Editing a minibinder against a bacterial peptidase domain protein

The target is a bacterial peptidase S24/S26A/S26B/S26C domain-containing protein.

Target sequence: MNKFERLKSELAQNGTGKMKAFGSSMLPILKSGSTLTFVRAEGYQIGDIVFCKVKGRYIDAHKVIKMDAHKGYLIANNHGHENGWTRIVYGKVVLGEYQHQVIYRSEVTGAK

Starting binder: QLSEAERSLRDFVRRNEPARALRAVKIAFRMLNGELVSDEETRFASRELSRLSKNRRFDNFFRRERRRLRDPAERERLDDIREMFKNGIDIQ

Predicted complex (target, then binder):
């Protein structure tokens, strides 16, 4: 089972999951090699960093930059590249750790 | 500055692979050190590391070096590099 399928399953079963992410598309917010803690929520907001699927491809941690009642969420990296609209979001990052130090923390929103 | 784990891999690749493989490995090191790399460099490195990962010599290298490296931080760095080989780099 690849890491994306494992994280998807953890979020579905437990409401939370962890995964290491590699890449520079979310610099400086997230660094390559960070361990990310995700939680499943009932809804997501602009500014959330989400694990999702866009056009059949997993996106491990990109930003929600727009919302629409029909299209869902517009996903983009931190450098201006838009992945596209999706209604398929599995969870959001609440904690990022790089070299065992917290580099990102999201407020828990909506009591869920 | 490259860690001991990174220097070991660099030297192994330098001895055993053509220059394009070394370039790809150096891009991965830049990423792990917090550098922004272009989409083009990311795609290149992802393809080359994936190709290298299919050769058992790299699995043997990673296992052998993990046993040799005594510092937990070096072992963790090596494990991160091995993960990039196996699962690729997020290109998006």
């Amino acid at each position: 089972m690849n890491k994306f399928e494992r994280l998807k399953s953890e979020l579905a079963q437990n409401g939370t999951g962890k995964m290491k992410a590699f890449g520079s598309s979310m610099l400086p917010i997230l660094k390559s090699g960070s361990t990310l803690t995700f939680v499943r929520a009932e809804g997501y907001q602009i500014g959330d960093i989400v694990f999702c699927k866009v056009k059949g491809r997993y996106i491990d941690a990109h930003k929600v930059i727009k919302m629409d009642a029909h299209k869902g969420y517009l996903i983009a990296n931190n450098h201006g590249h838009e992945n596209g609209w999706t209604r398929i979001v599995y969870g959001k990052v609440v904690l990022g750790e790089y070299q065992h130090q917290v580099i990102y923390r999201s407020e828990v929103t909506g009591a869920k | 500055q490259l860690s001991e784990a990174e220097r070991s891999l660099r030297d192994f690749v330098r001895r055993n692979e053509p220059a394009r493989a070394l370039r790809a490995v150096k891009i991965a090191f830049r990423m792990l050190n917090g550098e922004l790399v272009s989409d083009e460099e990311t795609r290149f490195a992802s393809r080359e590391l994936s190709r290298l990962s299919k050769n058992r010599r790299f699995d043997n290298f990673f296992r052998r070096e993990r046993r040799r490296l005594r510092d937990p931080a070096e072992r963790e760095r090596l494990d991160d590099i091995r993960e990039m080989f196996k699962n690729g780099i997020d290109i998006q």

Nothing here was measured: every structure and outcome is a computed prediction.

The first variant makes three edits to the binder, Arg77Met, Glu83Ile and Gln92Asp, and the predicted effect is negative. In the starting design, Glu83 on the fifth helix rests against the target's Phe22, while Arg77 and the terminal Gln92 only graze the target. The variant cannot be placed reliably, so the responsible edit is unclear. The starting design remains the baseline, the best so far and the one that receives new edits.

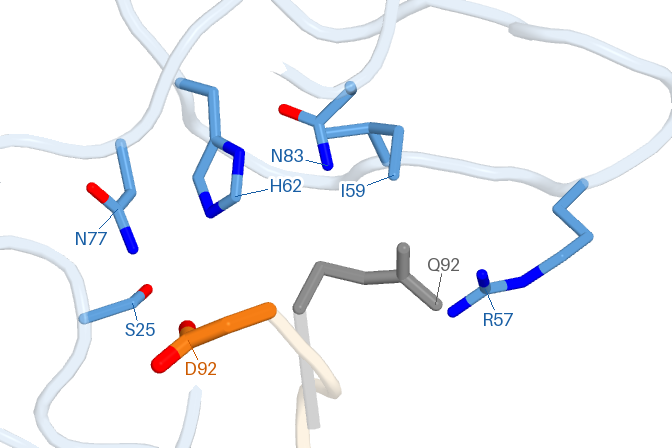
Gln92Asp near target Ser25, Arg57 and His62, with the old side chain gray, the new one orange and target residues blue. Here and below, any dashes link polar atoms that lie close in one sampled model; some don't hold up in repeat predictions, and the text doesn't count them.

Asn16Arg with Gly34Leu has a positive predicted effect and becomes the baseline. Binder position 16, on the first helix, makes no steady contact either way. Loop residue Gly34 hardly reaches the target, whereas leucine lies against its Lys31 and Tyr98. That added nonpolar contact is the likelier source of the gain, despite a lost hydrogen bond and salt bridge elsewhere.

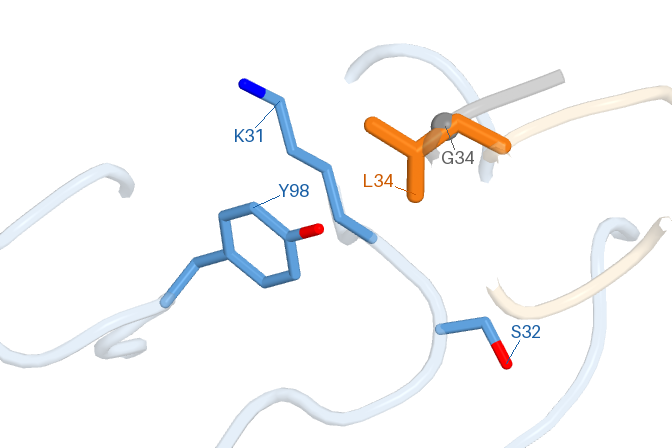
Gly34Leu beside target Lys31, Ser32 and Tyr98.

Next come Met31Val, Leu36Ile, Asn87Gly and Gln92Asn. The predicted effect is positive, and all four are kept. On the second helix, Val31 settles against target Gly23, which methionine only brushed. Ile36 keeps target Ser24 and His79 but gives up Leu27, Gly87 lets go of target Lys3, and Asn92 stays against target Ser25. Compact, branched side chains may suit this target loop, though no edit is tested alone.

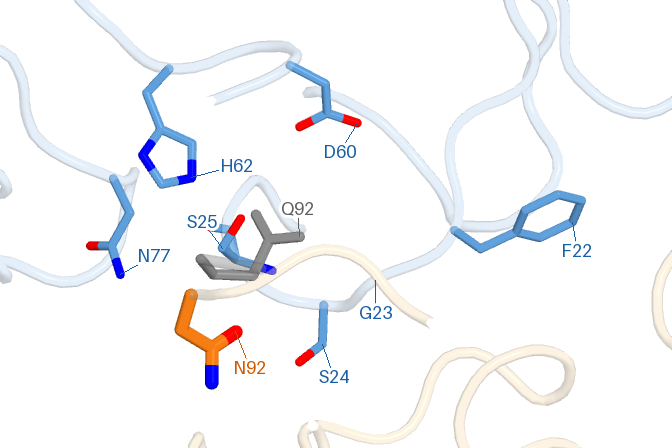
Gln92Asn with target Ser25, His62 and Asn77.

For Asp80Asn with Asn92Asp, the prediction is negative, and both are dropped. The binder's Asp80, on the fifth helix, forms a salt bridge with target Lys20, while neutral asparagine manages only a hydrogen bond. At the tail, Asp92 sits more loosely against target Ser25. Either change could explain the result, which a new salt bridge from binder Glu83 to Lys20 does not offset.

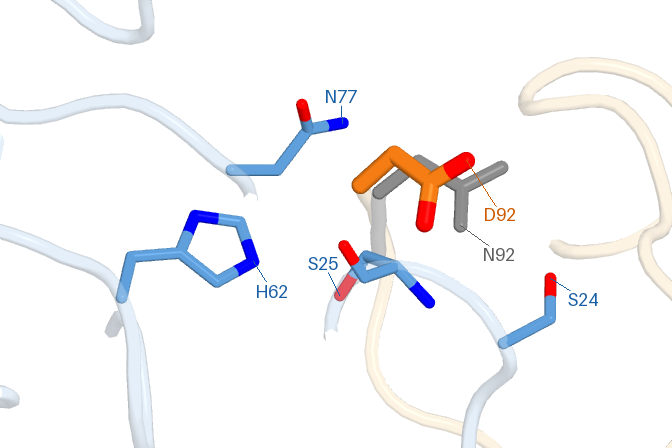
Asn92Asp among target Ser24, Ser25, His62 and Asn77.

Leu34Arg, Met84Trp and Asp90Lys together have a strongly negative predicted effect, so the baseline stands. There, Leu34 lies against target Lys31, Ser32 and Tyr98, Met84 touches target Phe22, and Asp90 pairs with target Lys3. The variant finds no dependable placement. Reversing a charge beside Lys3, crowding Phe22 and losing the leucine are all plausible causes.

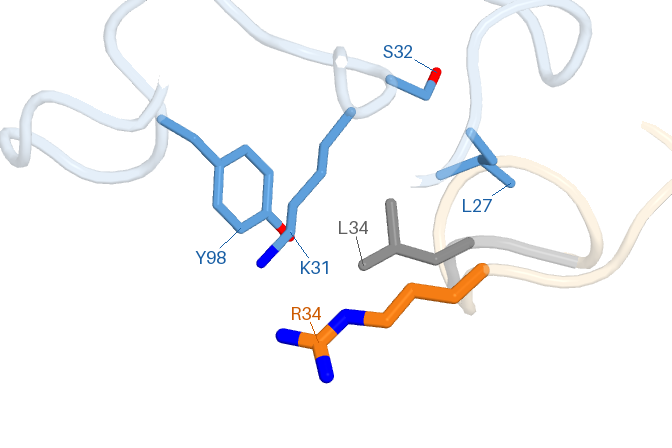
Leu34Arg overlaid on the earlier pose, near target Lys31, Ser32 and Tyr98.

With Ser53Gly, Asp79Glu and Ile91Thr, the predicted effect is positive, giving a new baseline. Helix positions 53 and 79 have no lasting target contact. In the tail, Ile91 only skims the surface, but Thr91 nestles against target Phe4, Ala21 and Phe22, and hydrogen bonds to Asp60 and the Phe22 backbone. It takes over the Phe22 bonds from binder Asp90, suggesting that a small side chain with a hydroxyl lets the tail shift along the target.

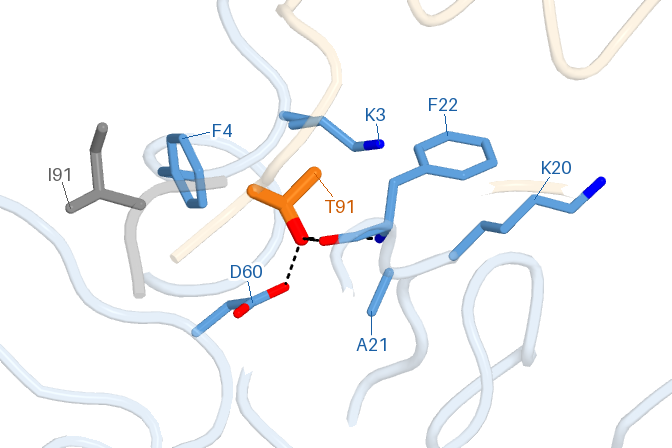
Ile91Thr near target Phe4, Phe22 and Asp60, with the old binder overlaid on the new pose.

Combining Leu32Phe, Glu76Met, Asp80Glu and Glu83Arg gives a strongly negative prediction, and none is kept. The baseline's Leu32, Asp80 and Glu83 all touch target Phe22, with Asp80 also bridging to Lys20, while Glu76 is peripheral. No trustworthy complex emerges. Larger side chains may crowd the ring, and arginine may repel the lysine.

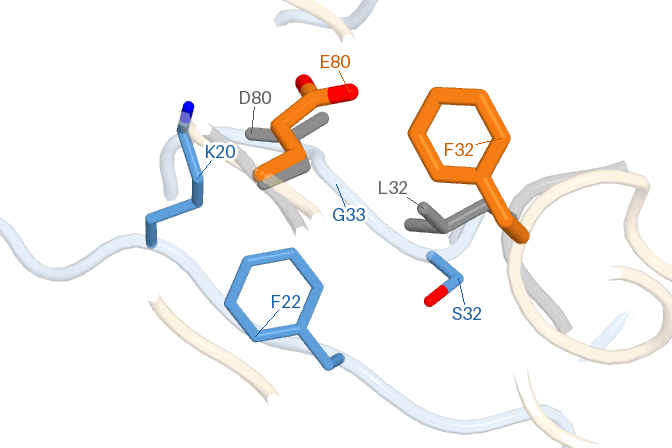
Asp80Glu and Leu32Phe overlaid on the earlier pose, with target Lys20, Phe22 and Ser32.

The predicted effect of Met84Gln with Thr91Gln is strongly negative, leaving the baseline unchanged. Both original residues contact target Phe22, and with two glutamines the binder's position becomes uncertain. Glutamine is more polar than methionine and longer than threonine, so it may suit neither the ring nor the tail's hydrogen bonds.

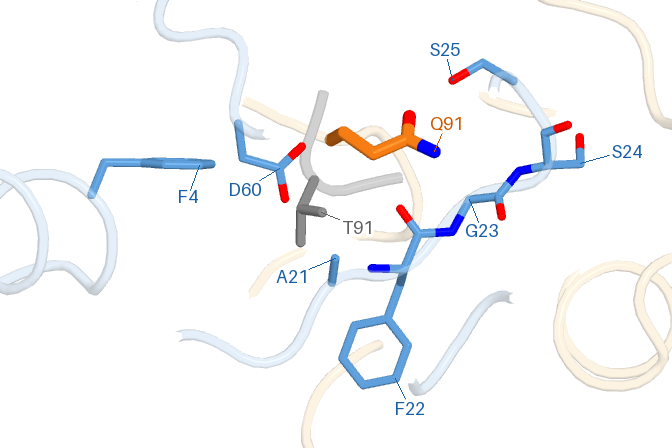
Thr91Gln overlaid on the earlier pose, beside target Ala21, Phe22 and Asp60.

Asp11Ser, Thr42Ser and Asn55Ser come out positive in the prediction and are carried forward. None of these binder positions steadily touches the target before or after, so their contacts do not explain the gain. Elsewhere, binder Glu76 gains a hydrogen bond to target His100 and binder Asp90 regains its salt bridge with target Lys3, while some other tail contacts fade.

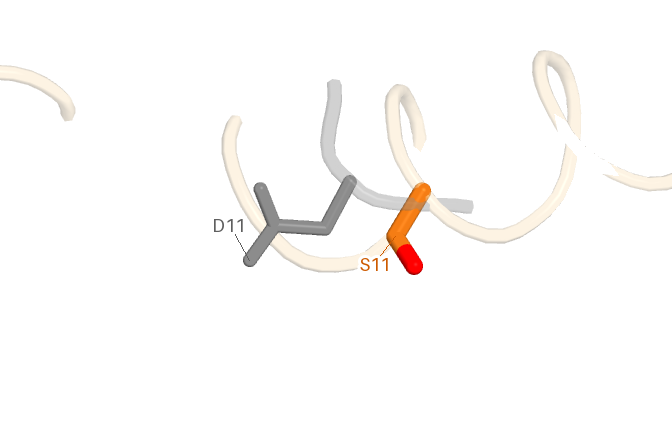
Asp11Ser, with no target residue close enough to draw.

Another variant carries Asp80Asn, Gly87Ala and Asn92His. Its predicted effect is negative, and it is set aside. Ala87 gains contact with target Lys3, and His92 keeps asparagine's contacts with target Ser25 and Asn83, but binder Asp90 loses part of its hold. Asn80 again reduces the salt bridge with target Lys20 to a hydrogen bond. Two setbacks sharing that edit suggest the charge matters.

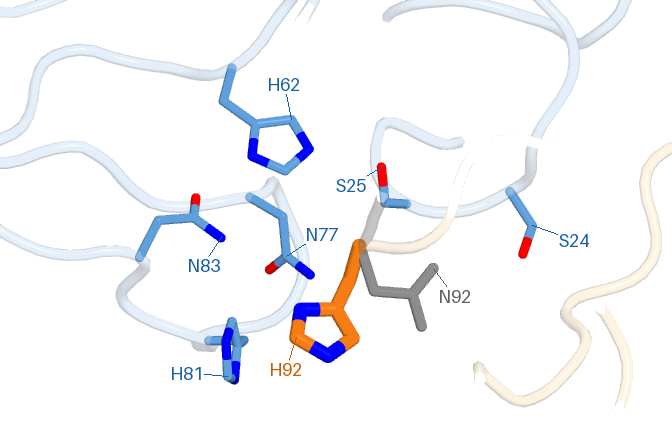
Asn92His near target Ser25, His81 and Asn83.

Asp80Ile paired with Glu83Asn has a strongly negative predicted effect and is discarded. The edits remove both binder acids beside target Phe22, including the partner of target Lys20, and no convincing arrangement remains. Lost charge pairing is a likely reason.

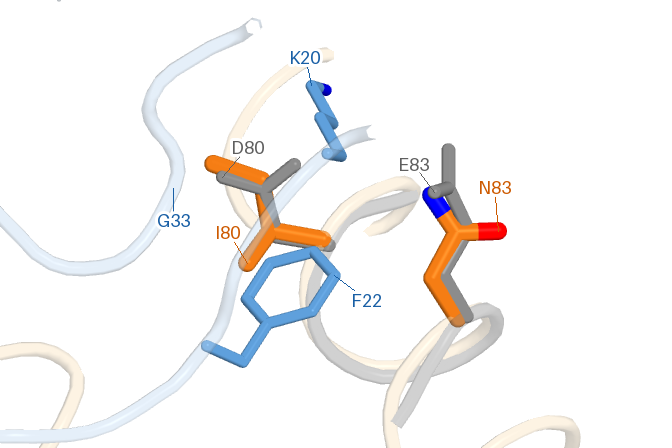
Asp80Ile and Glu83Asn overlaid on the earlier pose, with target Lys20 and Phe22.

For Asp80Ala and Asp90Asn, the predicted effect is strongly negative, so both aspartates stay. In the baseline they pair with target Lys20 and Lys3, respectively, and both touch Phe22. Neither replacement can form a salt bridge, which may be why the variant has no well-defined position.

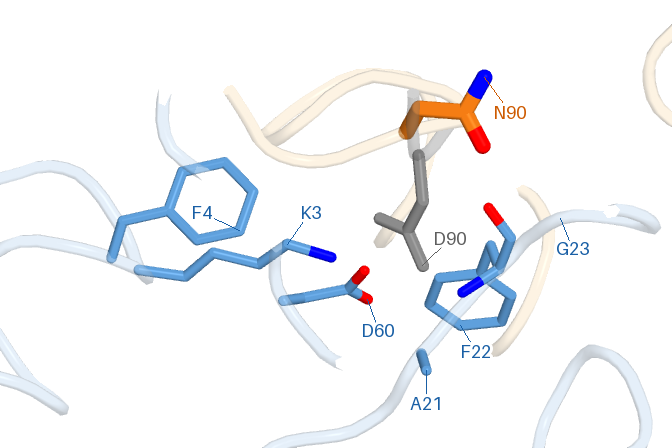
Asp90Asn overlaid on the earlier pose, near target Lys3, Phe22 and Asp60.

Leu32Ile, Met84Tyr and Asp90Ile yield a strongly negative prediction, and the baseline holds. All three original residues lie against target Phe22, and Asp90 adds hydrogen bonds and a salt bridge. The variant cannot be located with confidence, hinting that the ring's surroundings need particular shapes and polar groups as well as hydrophobic surface.

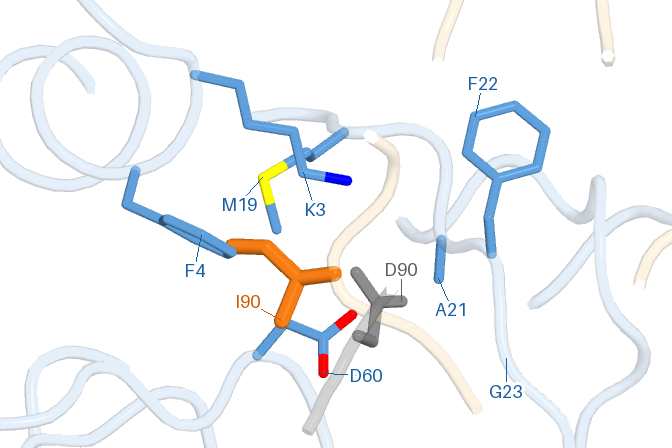
Asp90Ile overlaid on the earlier pose, among target Lys3, Ala21, Phe22 and Asp60.

With Arg43Asp and Glu83Val, the predicted effect is strongly negative, and neither is retained. On the binder's third helix, Asp43 removes a positive charge near target Arg57, which looks helpful. Val83 still touches target Phe22, though binder Thr91 loses contact with target Ile59. These contacts hardly explain so large a drop, although losing an acid near target Lys20 may contribute.

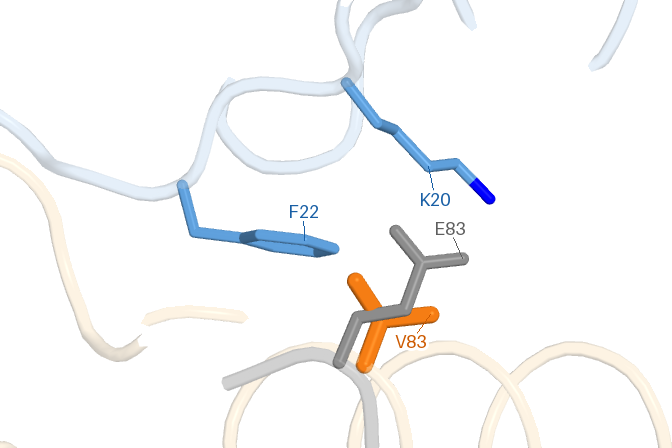
Glu83Val beside target Lys20 and Phe22.

Ser46Asn with Ala73Arg has a positive predicted effect, and both join the baseline. These positions, on the third and fifth helices, make no steady target contact in either form, so the benefit may be indirect. Binder Thr91 gains a hydrogen bond to target Arg57 and binder Asn92 meets target His81, while the bonds to target His100 and Lys3 disappear.

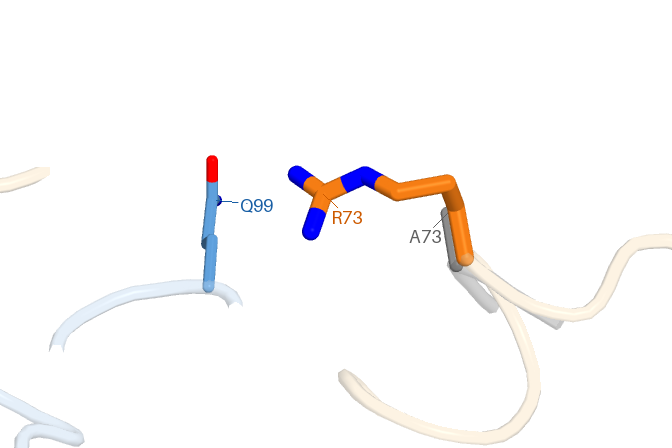
Ala73Arg with target Gln99.

Val31Ala, Leu32Phe and Ile36Met are strongly negative in the prediction and are not adopted. The baseline's Val31 and Ile36 fit against target Gly23 and Ser24, while Leu32 now only grazes target Ser32 and Tyr98. The variant has no reliable placement. Losing the branched side chains may spoil the fit, or phenylalanine, also present in an earlier setback, may be too bulky.

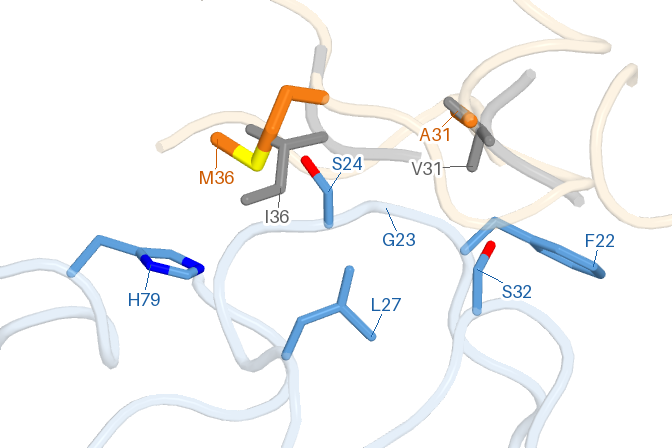
Val31Ala and Ile36Met near target Gly23, Ser24 and His79.

The best design overall is the baseline that took on Ser46Asn and Ala73Arg. It is predicted to be far better than the start, with a confidently modelled interface.

Final binder: QLSEAERSLRSFVRRREPARALRAVKIAFRVLNLEIVSDEESRFANRELSRLGKSRRFDNFFRRERRRLRDPRERERLEDIREMFKGGIDTN

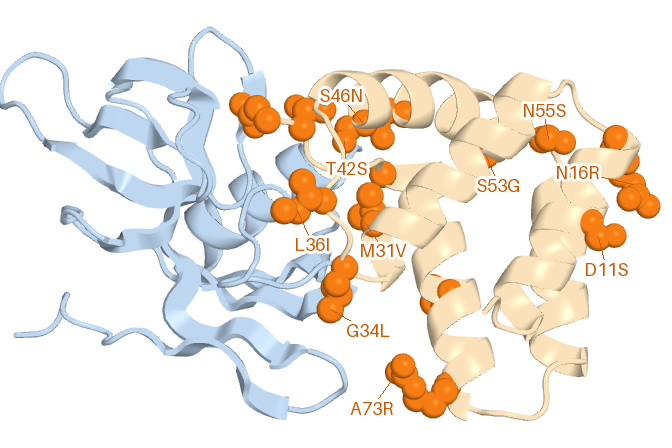
The final complex, with the target pale blue, the binder pale orange and side chains that differ from the start as orange spheres.

The predictions favor a binder that surrounds target Phe22 and offers negative charge to nearby Lys20. The binder's Asp80 and Glu83 do both jobs in the final design, Met84 adds a flexible nonpolar side chain, and Asp90 touches Phe22 and pairs with its backbone. A second binder patch favors aliphatic residues: Val31 against target Gly23, Ile36 against Ser24, and Leu34 against Lys31, Ser32 and Tyr98, supported by a backbone hydrogen bond from binder Val37 to Ser24. In the tail, the favored residues are small, neutral and polar, with Thr91 reaching target Arg57 and Asn92 meeting His81.

The predictions disfavor replacing the binder's acids at 80, 83 and 90, putting aromatic bulk at 32 or 84, and using glutamine at 84 or 91. Every variant combines several edits, so these preferences are best supported where the same position recurs across setbacks.